# Side-chain changes in a minibinder against RimP

Target, ribosome maturation factor RimP from Cytophagales: MDVKAKVNELLQPYLNEDQYFVVDIQVSPSRIRAKITVLLDSDTGITIEECARISRKLGNQLEELEIFDGQPFTLEVSSPGVDEPLVLRRQYLKNVGREIEVLLNDGQTRKGKLESVGEEAIIITEKPLKKPKKNDPPIEPTEIPFAEIKKSTIQISFK

Starting minibinder: QIEYAPEDEYNAKIVRAIKKKGAVLEYYLEYGYVKIDGKRYRVPIRAYVIEEDENGEPKLREISLEEAEKLQ

In silico complex, binder last:
């Protein structure tokens, strides 16, 4: 059985049409206890209570199907942590205004504030690598096509 | 050196359950982010068990992180 595909199938009724969306499904087999991780999100955020309801419904169905030959397993249902890469346009949209790190296909990294998200590209205002000197030109926003992006991650500010 | 990310901006909310036939233990973990000697870690900051109210709806009861560690 393709566990990832089955989990995705079973999740569909709980997504409430387009209110929630699947960010990722991870399956980690183990001789001790297999683990299924479901990352879900919405444009306004998914609540703890909804994660718990989905976890119960999904878990009960998986048990009834005797996933992993009826052996015990861990089921995790959560929002993505900020350390998870942005994959979907909806994820970029909800993070406008935040600091972002963009790894380009050529290996270059761009860091700055996510200003806007278009159909084919994002706009960021890059942070200079060092303090601007007197008479340096202003930092202009730049456009980065999605086609040039390998990976994007939200930057965490520590205190 | 230990640096903390603001919890209100960066914590992750995870529902974790151990599933098997019969009783199922369900618990909720909130995670924050810390930096120790330049390295980032996701760490638990609060834990709950998931119980049922009299209507069968999920109800969270906070437990200590020490208690949560014993459940895992």
């Amino acid at each position: 059985m393709d566990v990832k595909a089955k989990v995705n199938e079973l999740l569909q009724p709980y997504l409430n049409e387009d209110q929630y969306f699947v960010v990722d499904i991870q399956v980690s087999p183990s001789r001790i206890r297999a683990k299924i991780t479901v990352l879900l999100d919405s444009d306004t955020g998914i609540t703890i209570e909804e994660c718990a309801r989905i976890s119960r419904k999904l878990g009960n169905q998986l048990e009834e199907l005797e996933i992993f030959d009826g052996q015990p397993f861990t089921l995790e249902v959560s929002s993505p942590g900020v350390d998870e890469p942005l994959v979907l346009r909806r994820q970029y949209l909800k993070n406008v205004g935040r600091e972002i790190e963009v790894l380009l296909n050529d290996g270059q990294t761009r860091k700055g504030k996510l200003e806007s998200v278009g159909e084919e590209a994002i706009i960021i205002t890059e942070k200079p690598l060092k303090k601007p000197k007197k008479n340096d030109p202003p930092i202009e926003p730049t456009e980065i096509p999605f086609a040039e992006i390998k990976k994007s991650t939200i930057q965490i500010s520590f205190k | 050196q230990i640096e903390y990310a603001p919890e209100d901006e960066y914590n992750a909310k995870i529902v974790r359950a151990i599933k098997k036939k019969g009783a199922v233990l369900e618990y909720y973990l909130e995670y924050g982010y810390v930096k120790i000697d330049g390295k980032r870690y996701r760490v638990p900051i609060r834990a709950y068990v998931i119980e049922e109210d009299e209507n069968g709806e999920p109800k969270l009861r906070e437990i200590s992180l020490e208690e949560a560690e014993k459940l895992q």

The binder's second strand pairs with the target strand spanning Phe73 to Ser78. Nearby lie a target helix bearing Ile48, Ala52 and Arg56, and target loops bearing Val82, Asp83, Ile156 and Phe158.

Nothing here is measured; all structures and effects on binding are computed. Each variant is built on and compared with the baseline, the best design so far. Changes always refer to the binder.

## I14A and V15I

Do I14A and V15I improve affinity? No, predicted affinity is steady, so the baseline stays. Binder Ala14 still touches target Glu76 and Ser78, while Ile15 adds target Ile48 and Ser55 to valine's contacts. Added bulk at one position may offset its loss at the other.

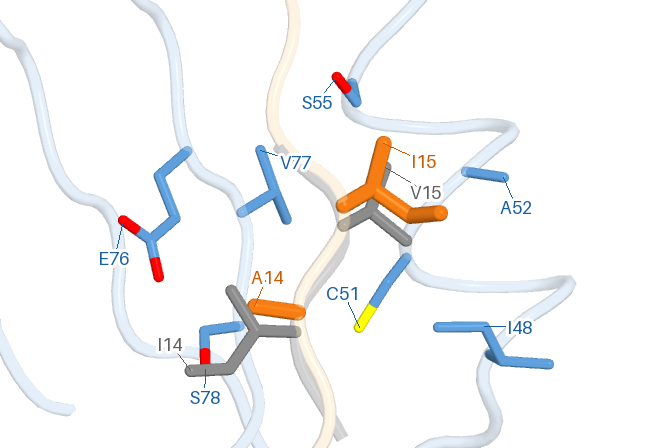
V15I and I14A near target Ile48, Ser55 and Glu76, with old side chains gray, new ones orange and target residues blue. Throughout, dashed lines are the polar contacts of just the one model drawn; the discussion ignores those that don't recur across predictions.

## A17Y and V24Y

Is the A17Y, V24Y variant predicted to be the better binder? No, it is predicted comparable and is set aside. Binder Tyr17 loses alanine's backbone hydrogen bond to target Leu75, and Tyr24 finds no lasting partner. New contacts elsewhere with the target helix may compensate.

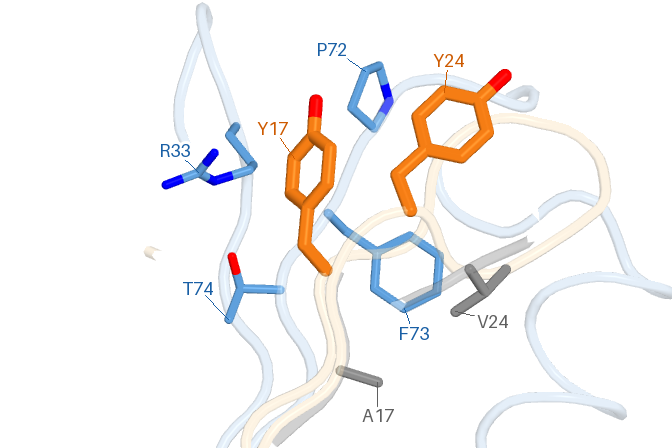
A17Y and V24Y near target Phe73 and Thr74, with the old binder overlaid on the new pose.

## A12V and K13L

Is the A12V, K13L variant stronger or weaker than the baseline? Stronger, by prediction, and both changes are kept. Binder Lys13 rests on target Ile48; leucine also reaches target Thr47, and its backbone hydrogen-bonds to target Ser79. Binder Val12 only grazes the adjoining loop. Longer strand pairing plausibly helps, though neither change is tested alone.

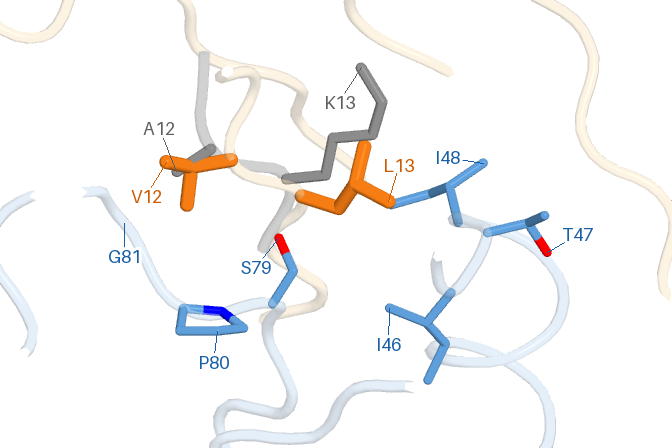
K13L and A12V near target Thr47, Ile48 and Ser79.

## E9F and R40K

What do E9F and R40K do to complex formation? It is predicted to be disfavoured. Binder Phe9 lies against target Val82 and Arg98 but loses the backbone hydrogen bond to the latter. Binder Lys40 trades target Val82 for Ile156. The new packing apparently fails to repay these losses.

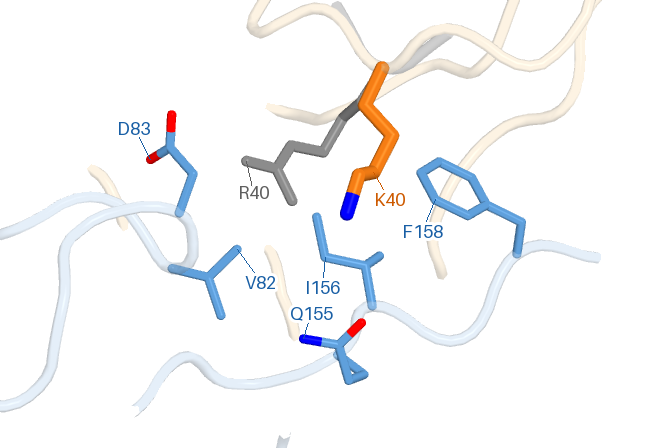
R40K near target Val82, Ile156 and Phe158.

## V15N and E26K

How does binding shift, if at all, with V15N and E26K? Predicted binding shifts downward. Binder Asn15 hydrogen-bonds to target Ser55 but gives up valine's packing against target Ile48 and Cys51. Reversing the charge of binder Glu26 removes its salt bridge to target Arg56. Either loss could matter.

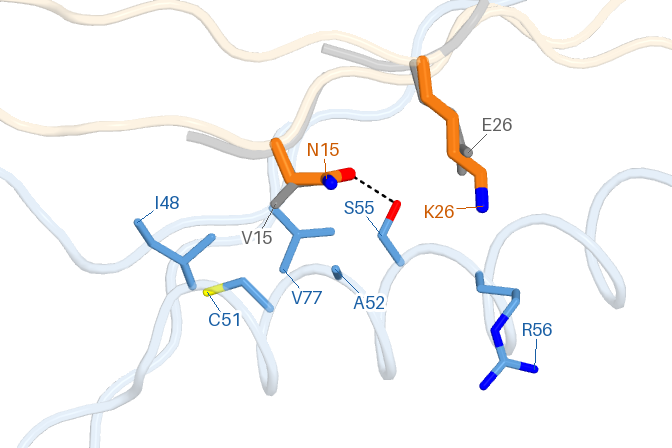
V15N and E26K near target Cys51, Ser55 and Arg56.

## L13K and Y33L

Would I regret ordering L13K with Y33L? Probably; predicted binding gets worse. Restoring binder Lys13 undoes the hydrogen bonds to target Ser79. Binder Leu33, lacking tyrosine's ring and hydroxyl, loses hydrogen bonds to target Val82 and Asp83 and contact with Ile156 and Phe158.

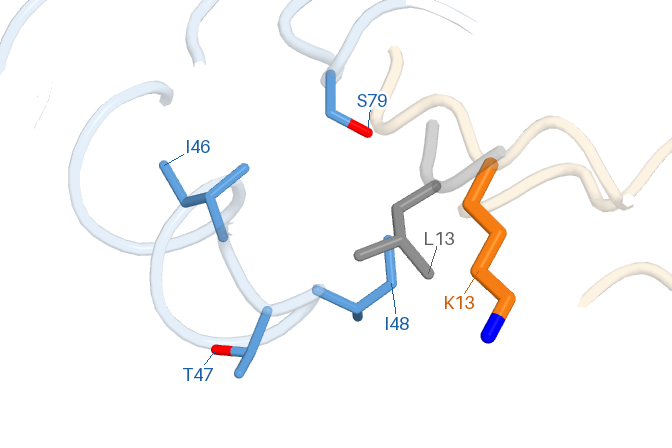
L13K near target Ile48 and Ser79.

## V15I and L60M

Do V15I and L60M improve affinity? Yes, predicted affinity improves, and this becomes the baseline. Binder Ile15 meets the same target residues as the baseline's valine (Ile48, Cys51, Ala52 and Ser55), perhaps more snugly. Binder Met60 keeps target Ile48 but leaves Glu49. V15I brings no gain alongside I14A, so the credit stays with the pair.

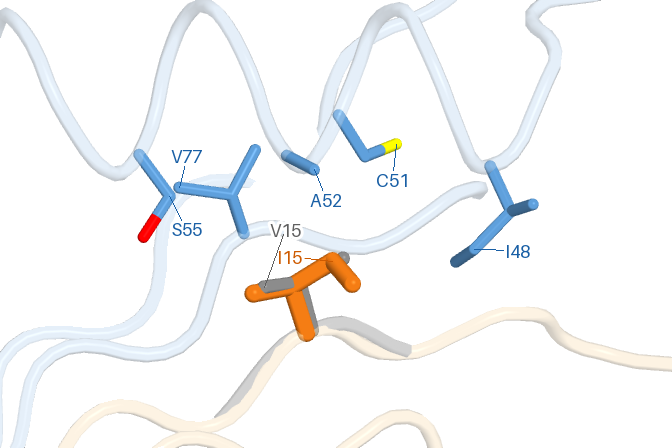
V15I near target Ile48, Cys51, Ala52 and Ser55.

## E3D and E9R

Is the E3D, E9R variant predicted to be the better binder? No, it is predicted far worse. Binder Asp3 retains contact with target Phe158. Where binder Glu9 skims target Arg98, arginine puts positive charges side by side, making repulsion a likely contributor.

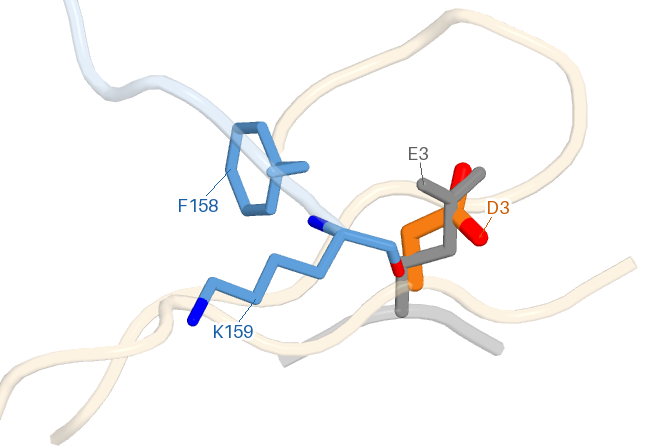
E3D near target Phe158 and Lys159.

## Y10D and L13Y

Is the Y10D, L13Y variant stronger or weaker than the baseline? Much weaker, by prediction. Binder Asp10 still touches target Val82 and Ile156 and gains a salt bridge to Arg98. Binder Tyr13 keeps target Ile48 and Ser79 but loses a hydrogen bond to Ser78. These contacts do not readily explain so large a fall.

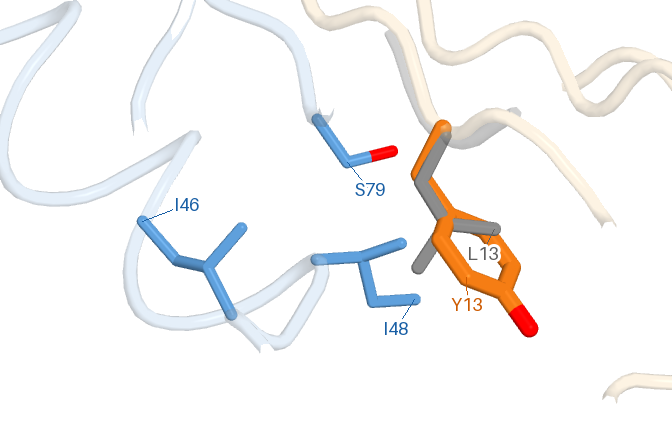
L13Y near target Ile48 and Ser79.

## V12Y and Y28G

What do V12Y and Y28G do to complex formation? It is predicted to be favoured, and both join the baseline. Binder Tyr12 settles against target Ser78, Ser79 and Gly81, which valine only brushes, while binder Gly28 largely releases target Ile48. Binder Tyr4 also gains a backbone hydrogen bond to target Lys159. Better coverage of the loops may outweigh the lost helix contact.

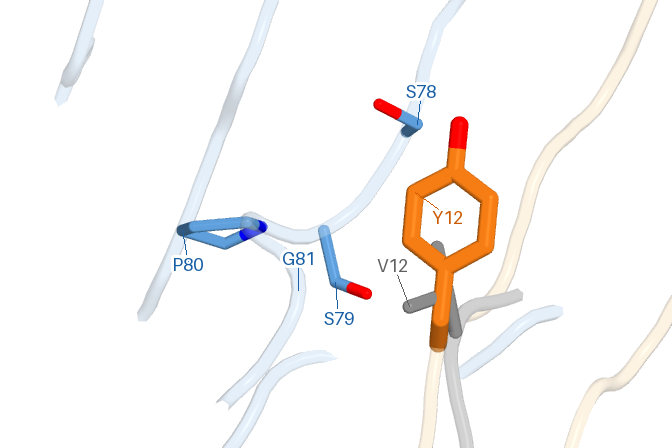
V12Y near target Ser78, Ser79 and Gly81.

## I15S and E30R

How does binding shift with I15S and E30R? Modelled binding shifts downward. Binder Ser15 keeps the backbone bond to target Val77 but no longer reaches Ile48 or Ser55. Binder positions 30 and 13 also lose target Ile48, suggesting a cost to uncovering this hydrophobic side chain.

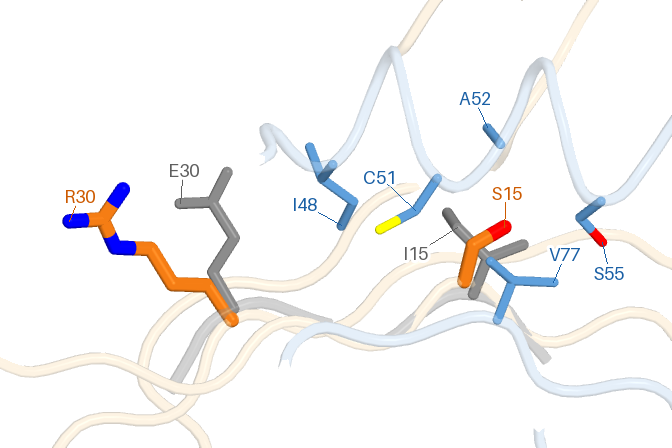
I15S and E30R near target Ile48, Ser55 and Val77.

## P6E and Y10L

Would I regret ordering P6E with Y10L? Probably; binding is expected to worsen. Binder Glu6 gains a backbone hydrogen bond to target Ser157, but binder Leu10 exchanges target Ile156 and Ser157 for Arg98. Tyrosine's broad ring may suit this surface better.

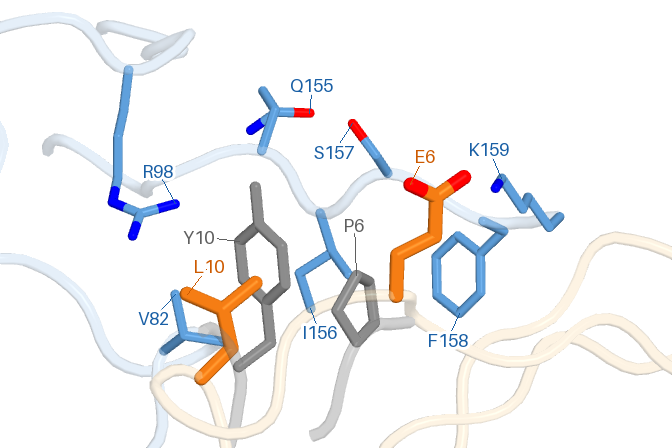
Y10L and P6E near target Arg98, Ile156 and Ser157.

## A17V and K20I

Do A17V and K20I improve affinity? No, predicted affinity drops. Binder Ile20 removes a positive charge near target Arg33 and touches Glu63, but binder Val17 loses the backbone bond to target Leu75. A side chain branching so close to the backbone may fit poorly here.

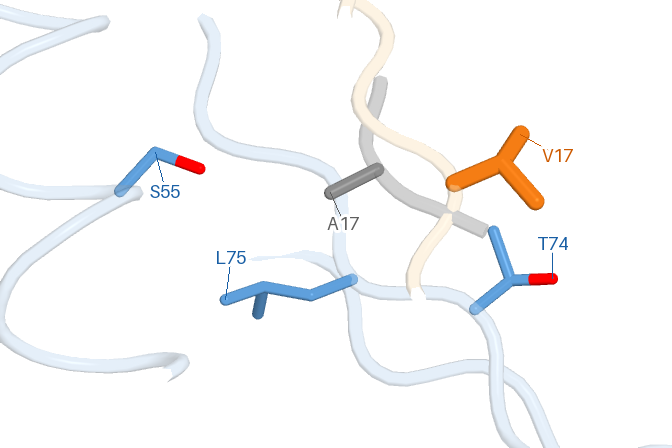
A17V near target Thr74 and Leu75.

## A17T and K35W

Is the A17T, K35W variant predicted to be the better binder? No, it is predicted worse. Binder Thr17 keeps the bond to target Leu75 and adds one to Ser55, while binder Trp35, like lysine, rests on target Phe158. However, binder Glu3 and Tyr4 lose hold of target Lys159, which may explain the decline.

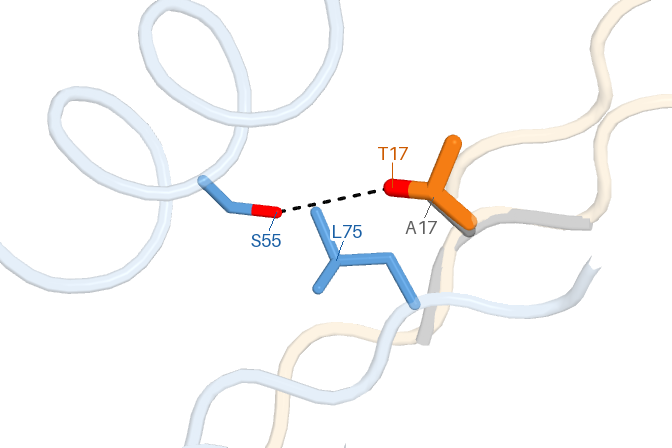
A17T near target Ser55 and Leu75.

## I15T and R40W

Is the I15T, R40W variant stronger or weaker? Neither; it is predicted about on par, and the baseline stands. Binder Thr15 loses isoleucine's helix packing and backbone bond to target Val77. Binder Trp40 adds target Ile156 to Asp83 and Phe158, so its large ring may make up the difference.

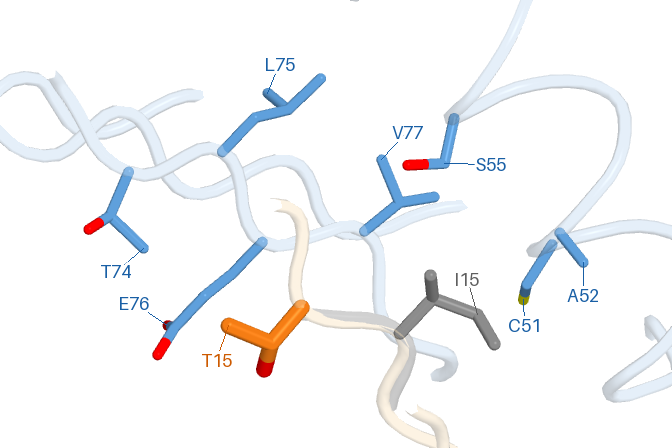
I15T near target Cys51, Ala52 and Val77.

## Y33W and I50D

What do Y33W and I50D do to complex formation? It is predicted to be strongly disfavoured. Binder Trp33 preserves tyrosine's packing but not its hydrogen bonds to target Val82 and Asp83. Binder Asp50 forms a salt bridge with target Arg56, which isoleucine scarcely reaches. As with Y33L, the missing hydroxyl is a suspect, though it is never isolated.

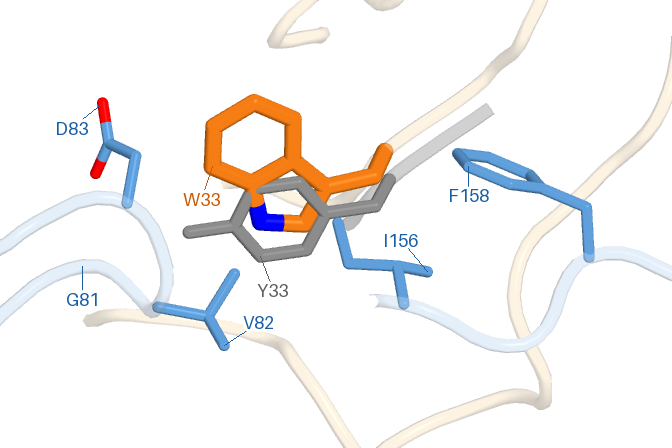
Y33W near target Val82, Asp83 and Phe158.

## E9L and A17Q

How does binding shift with E9L and A17Q? Predicted binding holds level, and neither is kept. Binder Leu9 swaps a backbone bond to target Arg98 for packing against Val82, Arg98 and Ile156, while binder Tyr10 loses its packing. Binder Gln17 loses the bond to target Leu75. Gains and losses seem to cancel.

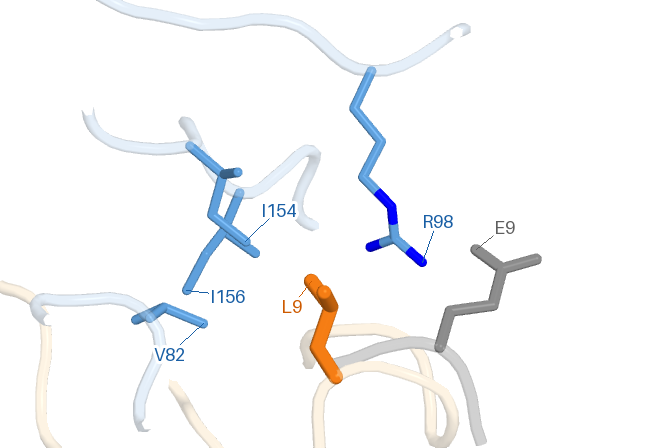
E9L near target Val82, Arg98 and Ile156.

## The resulting design

The best design overall is: QIEYAPEDEYNYLIIRAIKKKGAVLEYGLEYGYVKIDGKRYRVPIRAYVIEEDENGEPKMREISLEEAEKLQ

It carries A12Y, K13L, V15I, Y28G and L60M. It is predicted to bind far better than the start, and its interface is modelled with confidence.

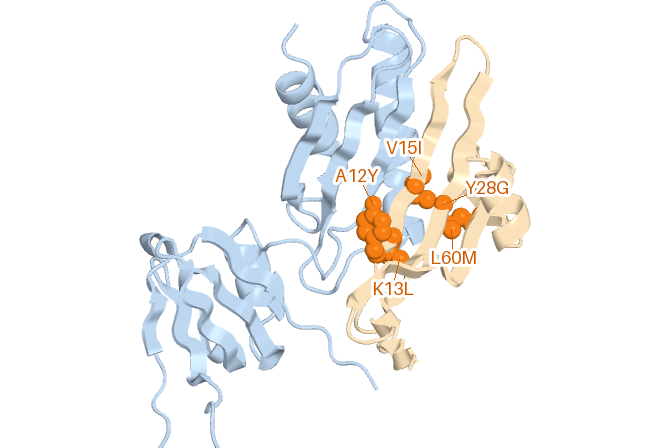
The whole final complex, target pale blue and binder pale orange, with side chains that differ from the start as orange spheres.

## What this target wants

The predictions favour a binder strand paired with target Phe73, Leu75, Val77 and Ser79. Along it, they prefer aliphatic Leu13 and Ile15 against the target helix around Ile48, and aromatic Tyr12 over the neighbouring target loop. Small Ala17 suffices in the binder, although variants with tyrosine or glutamine there hold level.

At the target's Val82, Asp83, Ile156 and Phe158 patch, they favour binder Tyr10 for packing and Tyr33 for both packing and hydrogen bonds. Acidic binder residues suit the surroundings of target Arg56.

Because changes come in pairs, the warnings are inferences. The predictions discourage positive charge near target Arg98 or Arg56, replacing binder Tyr10 or Tyr33, and valine or threonine at binder position 17. Polar residues at binder position 15 also look risky, with only threonine breaking even, and that alongside R40W.